# Editing an antibody Fv against beta-soluble NSF attachment protein

The binder, an antibody Fv, covered a mostly helical surface of beta-soluble NSF attachment protein from Percomorphaceae, where nonpolar side chains lie among charged ones. All structures and binding outcomes described here were computed, and none was measured.

Target sequence: MGRFTIAAKHHITIAEIYESELVDIEKVAMSTMDNPLLKYNAKEYFFKASLCHFIVDELNAKLAIEKYEEMFPAFTDSRELKLLKKLLEAHEEQNSEAFTEAVKEFDSVSRLDQWLTTMLLRIKKTIQGDAGDLK

Starting Fv: VH: EVQLQQSGPELVKPGASVKISCKASGYTFTDYEMHWVKQSHGKSLEWVGYTFPFLDRTGYNQKFKSKATLTLDNSSRTAYMELRSLTSEDSAVYYCVRGGNKDEIPNEMYWGQGTTLTVSS VL: DIKMTQSPSSMYASLGERVTITCKASQGISNYLSWFQQKPGKSPKTLIYRASNLGDGVPSRFSGSGSGQDYSLTISSLEYEDMGIYYCLQENNYPRTFGAGTKLELK

Predicted structure:
Amino acid sequence: MGRFTIAAKHHITIAEIYESELVDIEKVAMSTMDNPLLKYNAKEYFFKASLCHFIVDELNAKLAIEKYEEMFPAFTDSRELKLLKKLLEAHEEQNSEAFTEAVKEFDSVSRLDQWLTTMLLRIKKTIQGDAGDLK
Amino acid sequence: EVQLQQSGPELVKPGASVKISCKASGYTFTDYEMHWVKQSHGKSLEWVGYTFPFLDRTGYNQKFKSKATLTLDNSSRTAYMELRSLTSEDSAVYYCVRGGNKDEIPNEMYWGQGTTLTVSS
Amino acid sequence: DIKMTQSPSSMYASLGERVTITCKASQGISNYLSWFQQKPGKSPKTLIYRASNLGDGVPSRFSGSGSGQDYSLTISSLEYEDMGIYYCLQENNYPRTFGAGTKLELK
């Protein structure tokens, strides 16, 4: 995970870093969704996998979400997928304020863990016109 | 360039309240935590708490939980600290500090110029 | 609360001298330690973050080292402008806690 320590270094390697993590997350999601005792946790793993696709680009996220809904139909009604759809819309519109408001609303009901918080902030920073310190 | 502009010095009577502001510029306000630090006369530094605009989270040092209220106004990129029921022990210089959570890089701290609070009877 | 024990509380040093200031945490803090300098009447300025990373615009004569509970700030060759008070801060746990400071004065 030290490979994620500086955002400015990610222009070549960020997709490579998340590809390995994505494989592991998808494996856990698939095994979890088939387990009646653990299936509640599957939606969180599909959420994390979707964010790994999202950091690559919006189309990757949309395609992954369609695949995950087919594999795990309960994902369709999840709070996690509803958030992903809001985030995709905000990101496509280059609306960092709408992105942030959607994340805050989700967090106020179910607290986001540190991995999710870091990933969502990194995705927000990819919004077109992300000036960092100039805003 | 990161800049944190704090409100000016305050001279107040015991029992009053004061609200100190910290206006941020030179960075994306929502991406970093804002911390507050008390420096008592001499050298003593104490962390008061933080706000995180991205998630609208607030955390306090237990010592200050009944004394301080930390708030944000994202539209003006301003953080606030309200101190209530003031006593002479609250007389200090108060700093806002832009930092990140421990997992954000870079997480270098940037300090405001300080706000001197004097509580005298 | 993590107690930060900073040593020495004050010291005198000559120009060009190598200076070392230490902080010991009451438990491991995984390199989440910052060093900063405060000159009289001024706000603090960050020197080192994450134990060993040099802050923006900070001269290379400053360096940080350490791990676990034990951390050091080193000035390789003291300059006149380095006079002031130096503090450490741990950022591993809430509440964040500071060392008591080291006053550095010219001999």

HC and LC mark the binder's heavy and light chain residues, numbered sequentially along each chain; residues without a prefix belong to the target. Each design was built on and compared with the template, the best design up to that point.

## HC T28K and HC E104Q

HC T28K with HC E104Q scored far below the starting template, and no reliable binding pose was found. HC T28 (CDR-H1) had grazed K124, D130 and D133, and HC E104 (CDR-H3) had grazed T118, L121 and K125. Both edits added net positive charge near target lysines, which may have been unfavorable.

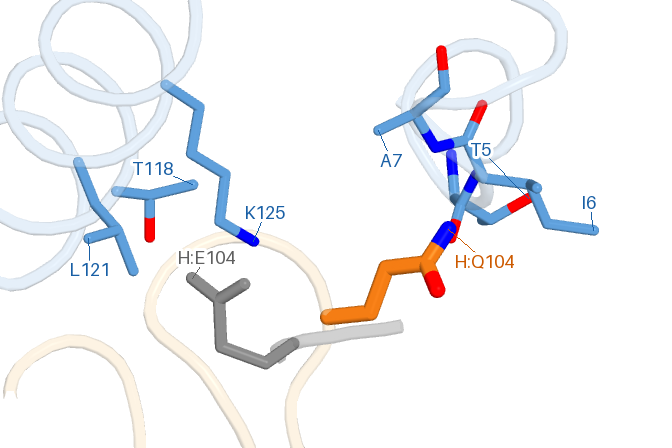
HC E104Q overlaid on the template pose near T118, L121 and K125, with the old side chain gray, the new one orange and target residues blue. Each close-up shows one of several predicted models, with close polar atoms joined by dashes; the text counts only contacts that most of the models share.

## HC G26H and HC F54Q

The calculation strongly disfavored HC G26H with HC F54Q, leaving the pose uncertain. HC G26 (CDR-H1) had only skimmed D133 and L134, whereas HC F54 (CDR-H2) had rested against T100, V103, T117, L120 and L121. A polar glutamine probably suited this largely nonpolar helical patch poorly.

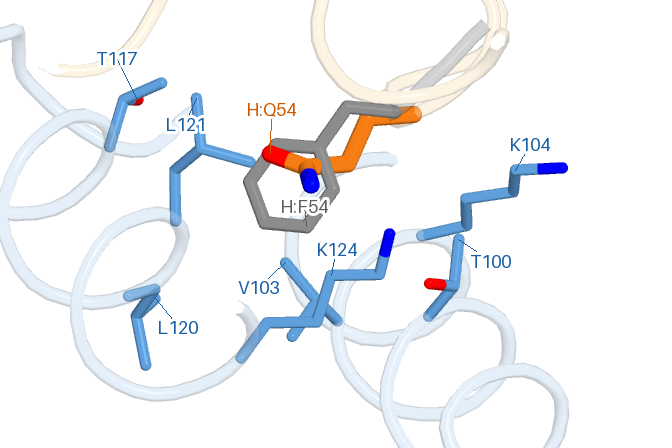
HC F54Q overlaid on the template pose near V103, L120 and L121.

## HC F54Q and HC L55T

Combining HC F54Q with HC L55T was predicted to weaken binding greatly, again without a dependable pose. HC L55 had lain against D107 and T117, next to the phenylalanine's patch. The pair stripped nonpolar bulk from adjacent CDR-H2 positions, plausibly leaving too little to bury.

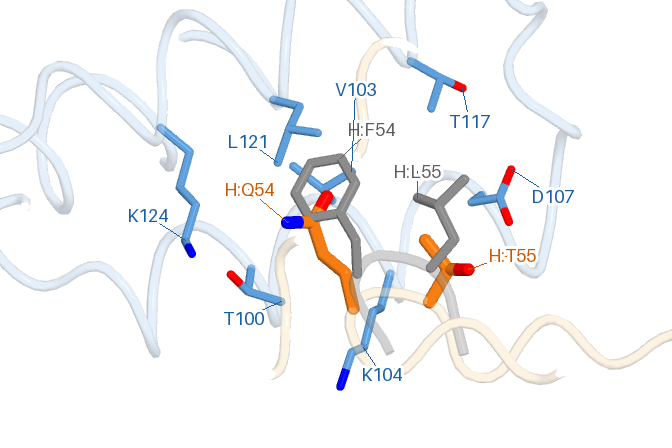
HC F54Q and HC L55T overlaid on the template pose near V103, D107, T117 and L121.

## HC L55Q and HC I105P

The design with HC L55Q and HC I105P underperformed badly in silico and could not be placed with confidence. Glutamine replaced the leucine lying against D107 and T117, and proline replaced a CDR-H3 isoleucine that had touched T5. Lost packing or a constrained loop could have been responsible.

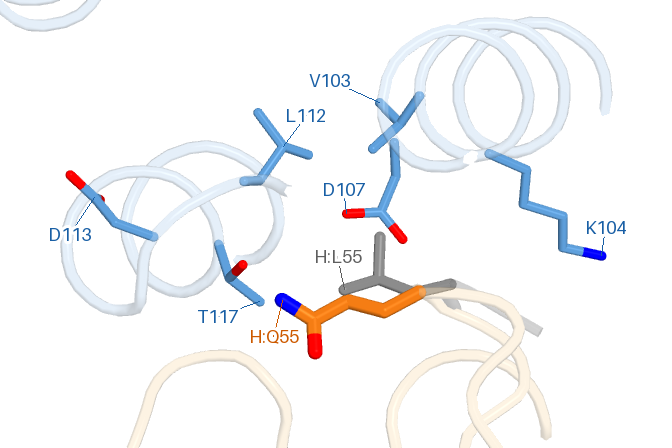
HC L55Q overlaid on the template pose near D107 and T117.

## HC P53E and HC R57Y

With HC P53E and HC R57Y, the Fv was predicted to bind far more weakly, in no well-defined pose. In CDR-H2, HC P53 had only brushed K104. HC R57 had formed a salt bridge with D107, hydrogen-bonded to the L112 backbone and lain against R111 despite their like charge. Tyrosine could not supply that salt bridge, and losing proline may also have loosened the loop.

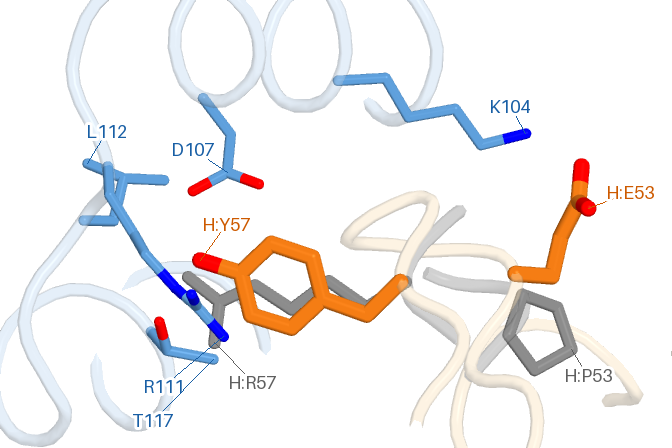
HC R57Y and HC P53E overlaid on the template pose near K104, D107, R111 and L112.

## HC Y27V and HC D56Y

HC Y27V with HC D56Y scored well below the template and yielded no trustworthy pose. HC Y27 (CDR-H1) had marginal contact with D133 and L134, and HC D56 (CDR-H2) had leaned on K104. Tyrosine may have been too bulky at HC 56, or valine may have supported CDR-H1 poorly.

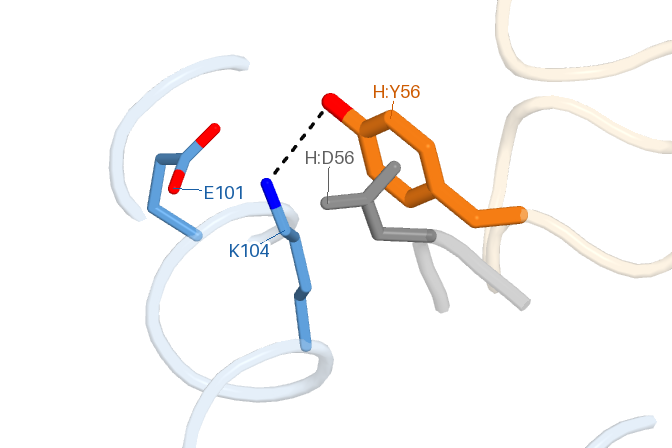
HC D56Y with target E101 and K104.

## HC G99A and LC R96W

HC G99A with LC R96W outperformed the template in silico and replaced it. Neither position, in CDR-H3 and CDR-L3 respectively, contacted the target steadily before or after. Elsewhere, HC F54 lost its packing with T117, and HC D103 its packing with Q114. The contacts did not explain the gain, which may have come from better support of the loops within the Fv.

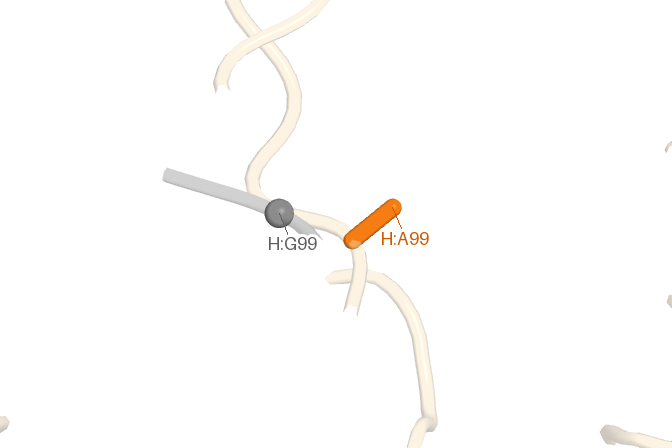
HC G99A, with no target residue near enough to be drawn.

## HC F29L and HC F54L

Pairing HC F29L with HC F54L was heavily disfavored by the calculation, which found no convincing pose. HC F29 (CDR-H1) had no steady target contact, while HC F54 had covered T100, V103, L120, L121 and K124. Leucine is nonpolar but may have been too small for this patch, although the edit at HC 29 could also have disturbed its own loop.

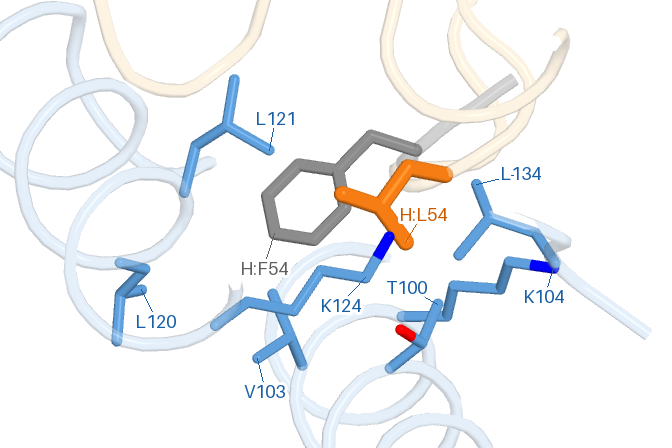
HC F54L overlaid on the template pose near V103, L120, L121 and K124.

## HC D56G and HC N101P

HC D56G with HC N101P was predicted to strengthen binding, and this design became the template. Glycine gave up the aspartate's salt bridge with K104 and only grazed that lysine. In CDR-H3, the asparagine's hydrogen bond and packing with T118 gave way to proline resting on L121. The new nonpolar contact, a stiffer CDR-H3 or an easier CDR-H2 turn may have outweighed the lost polar interactions.

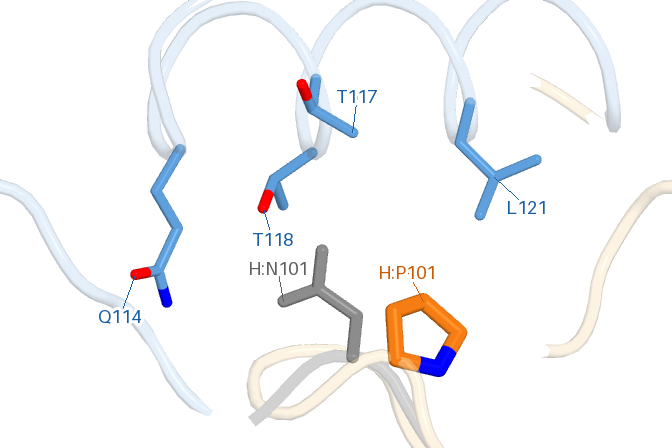
HC N101P with target Q114, T117, T118 and L121.

## HC Y27N and HC E104V

The design carrying HC Y27N and HC E104V scored below the new template. HC 27 lost its faint contact with D133. HC E104 had by now formed salt bridges with R122 and K125, whereas valine lay against T118. The pose shifted, adding an HC D31 salt bridge with K125, HC F52 packing with T117 and an HC K102 backbone hydrogen bond to T118. These apparently did not compensate.

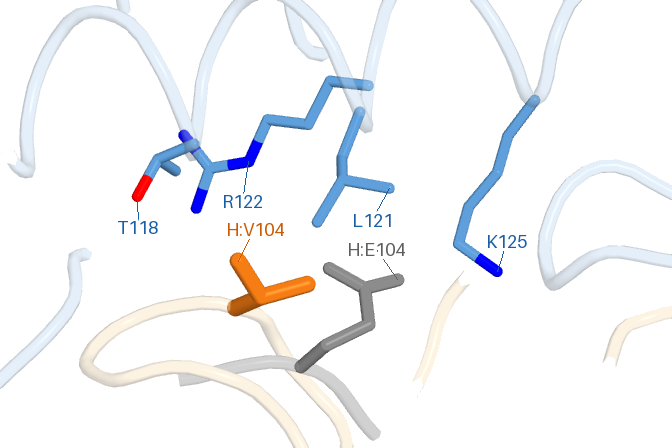
HC E104V with target T118, L121, R122 and K125.

## HC Y27L and HC L55H

HC Y27L with HC L55H was predicted to bind much more weakly, and its pose was unresolved. The tyrosine had scarcely reached D133, while HC L55 had still sat against D107 and T117. Histidine, like the threonine and glutamine tried earlier, was more polar than leucine and may have packed less well.

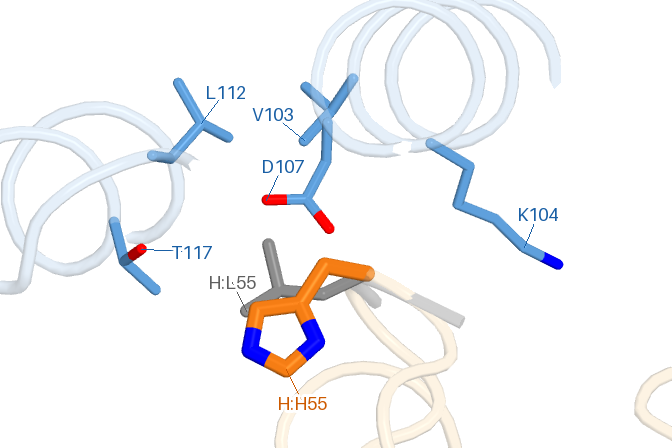
HC L55H with target V103, D107 and T117.

## HC P53R and HC F54T

HC P53R with HC F54T underperformed by a wide margin in silico, with no credible pose. The proline had brushed T100 and K104, so arginine would have brought positive charge near a lysine. Threonine was probably too small and polar to replace the ring covering V103, L120, L121 and K124.

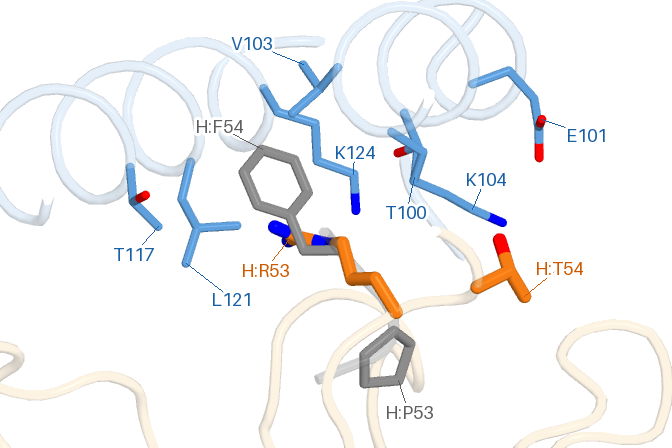
HC F54T and HC P53R overlaid on the template pose near V103, K104, L121 and K124.

## HC R57Q and HC I105N

The calculation sharply disfavored HC R57Q with HC I105N. Glutamine lost the D107 salt bridge and the L112 backbone hydrogen bond, and only skimmed R111 and T117. HC F54 traded V103 for T117, while HC L55 gained V103 and HC T28 gained D133. HC 105 had no steady target contact before or after, making the arginine the likelier source of the loss.

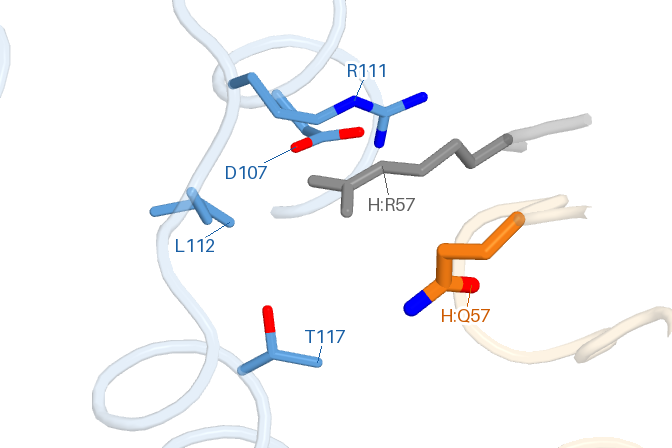
HC R57Q with target D107, R111, L112 and T117.

## HC F54Q and LC S30N

HC F54Q with LC S30N scored far below the template and gave no reliable pose. LC S30 (CDR-L1) had made no steady target contact. Glutamine at HC 54 had now fared badly alongside different partner edits, pointing to loss of the ring over V103, L120 and L121 as the common cause.

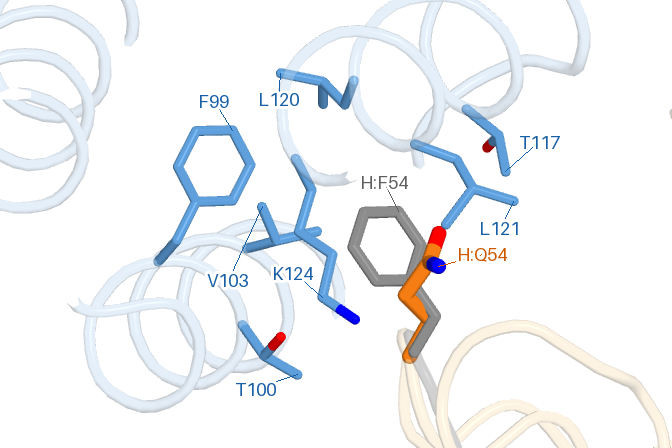
HC F54Q overlaid on the template pose near V103, L120, L121 and K124.

## HC Y27R and HC F54W

HC Y27R with HC F54W scored about level with the template, which was retained. Arginine made no steady contact. Tryptophan kept the phenylalanine's contacts and added packing and a hydrogen bond with T100, suggesting that the patch accepts a larger aromatic ring. As the pose shifted, HC L55 left D107 and T117 for V103, and HC R57 lost its bond to L112. HC F52 gained T117 and the HC F29 backbone hydrogen-bonded to D133, so gains and losses may have cancelled.

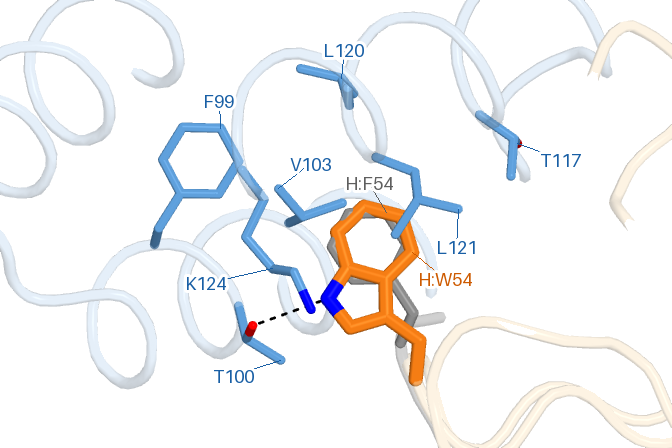
HC F54W with target T100, V103, L120, L121 and K124.

## HC P53L and HC R57D

HC P53L with HC R57D was predicted to weaken binding markedly. Leucine, like proline, only grazed K104. Aspartate formed a salt bridge with R111, but put negative charge beside D107 and lost the L112 hydrogen bond. HC D31 packing moved from K125 to K124, and HC F54 regained T117. Pairing with R111 appeared to be a poor substitute for the arginine's interactions.

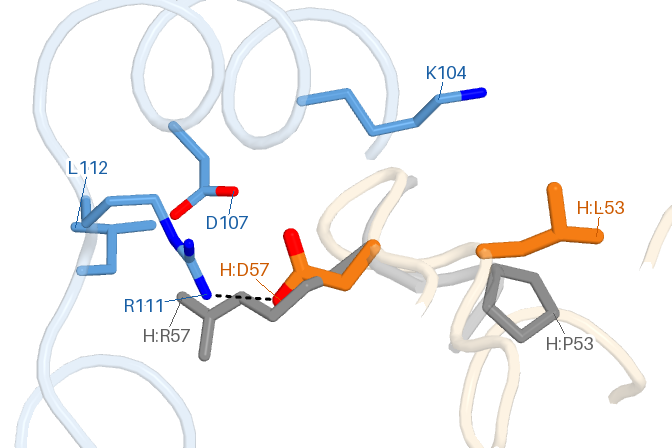
HC R57D and HC P53L with target K104, D107, R111 and L112.

## HC D31N and HC R57K

The Fv with HC D31N and HC R57K underperformed severely in silico. In CDR-H1, asparagine still lay against L121 and K125, but hydrogen bonds to K124 and D130 replaced the K124 salt bridge and the like-charge proximity to D130. Lysine remained near the positive R111 without engaging D107 or L112. Charge alone thus seemed unable to reproduce the contacts of arginine's broad guanidinium group, though either edit could have caused the drop.

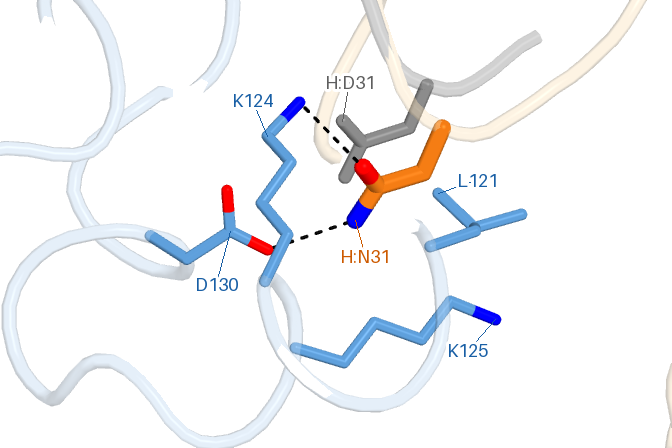
HC D31N with target L121, K124, K125 and D130.

## The final design and what the target wants

The best design carried HC D56G, HC G99A, HC N101P and LC R96W. It scored far above the starting Fv, with a moderately confident predicted interface.

Final Fv: VH: EVQLQQSGPELVKPGASVKISCKASGYTFTDYEMHWVKQSHGKSLEWVGYTFPFLGRTGYNQKFKSKATLTLDNSSRTAYMELRSLTSEDSAVYYCVRAGPKDEIPNEMYWGQGTTLTVSS VL: DIKMTQSPSSMYASLGERVTITCKASQGISNYLSWFQQKPGKSPKTLIYRASNLGDGVPSRFSGSGSGQDYSLTISSLEYEDMGIYYCLQENNYPWTFGAGTKLELK

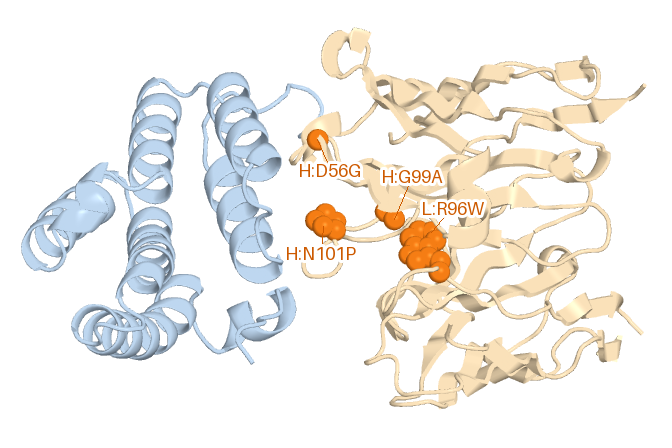
The final complex, with the target pale blue, the binder pale orange and side chains that differ from the start as orange spheres.

Because edits came in pairs, the needs of single positions remain inferences. The predictions favored a large aromatic side chain at HC 54 over V103, L120, L121 and K124, leucine at HC 55 against D107 and T117, and arginine at HC 57 engaging D107 and the L112 backbone. They also favored keeping the acids that face the target's basic residues: HC D31 with K124, and HC E104 with R122 and K125. HC T30 with K124, HC D103 with Q114 and framework HC R77 with D133 added polar contacts but were never varied.

The computed gains came with HC P101 on L121 paired with glycine at HC 56, and with HC A99 paired with LC W96, away from direct contact. The predictions argued against smaller or non-aromatic residues at HC 54, polar ones at HC 55, neutralizing HC D31 or HC E104, and replacing HC R57, even with lysine.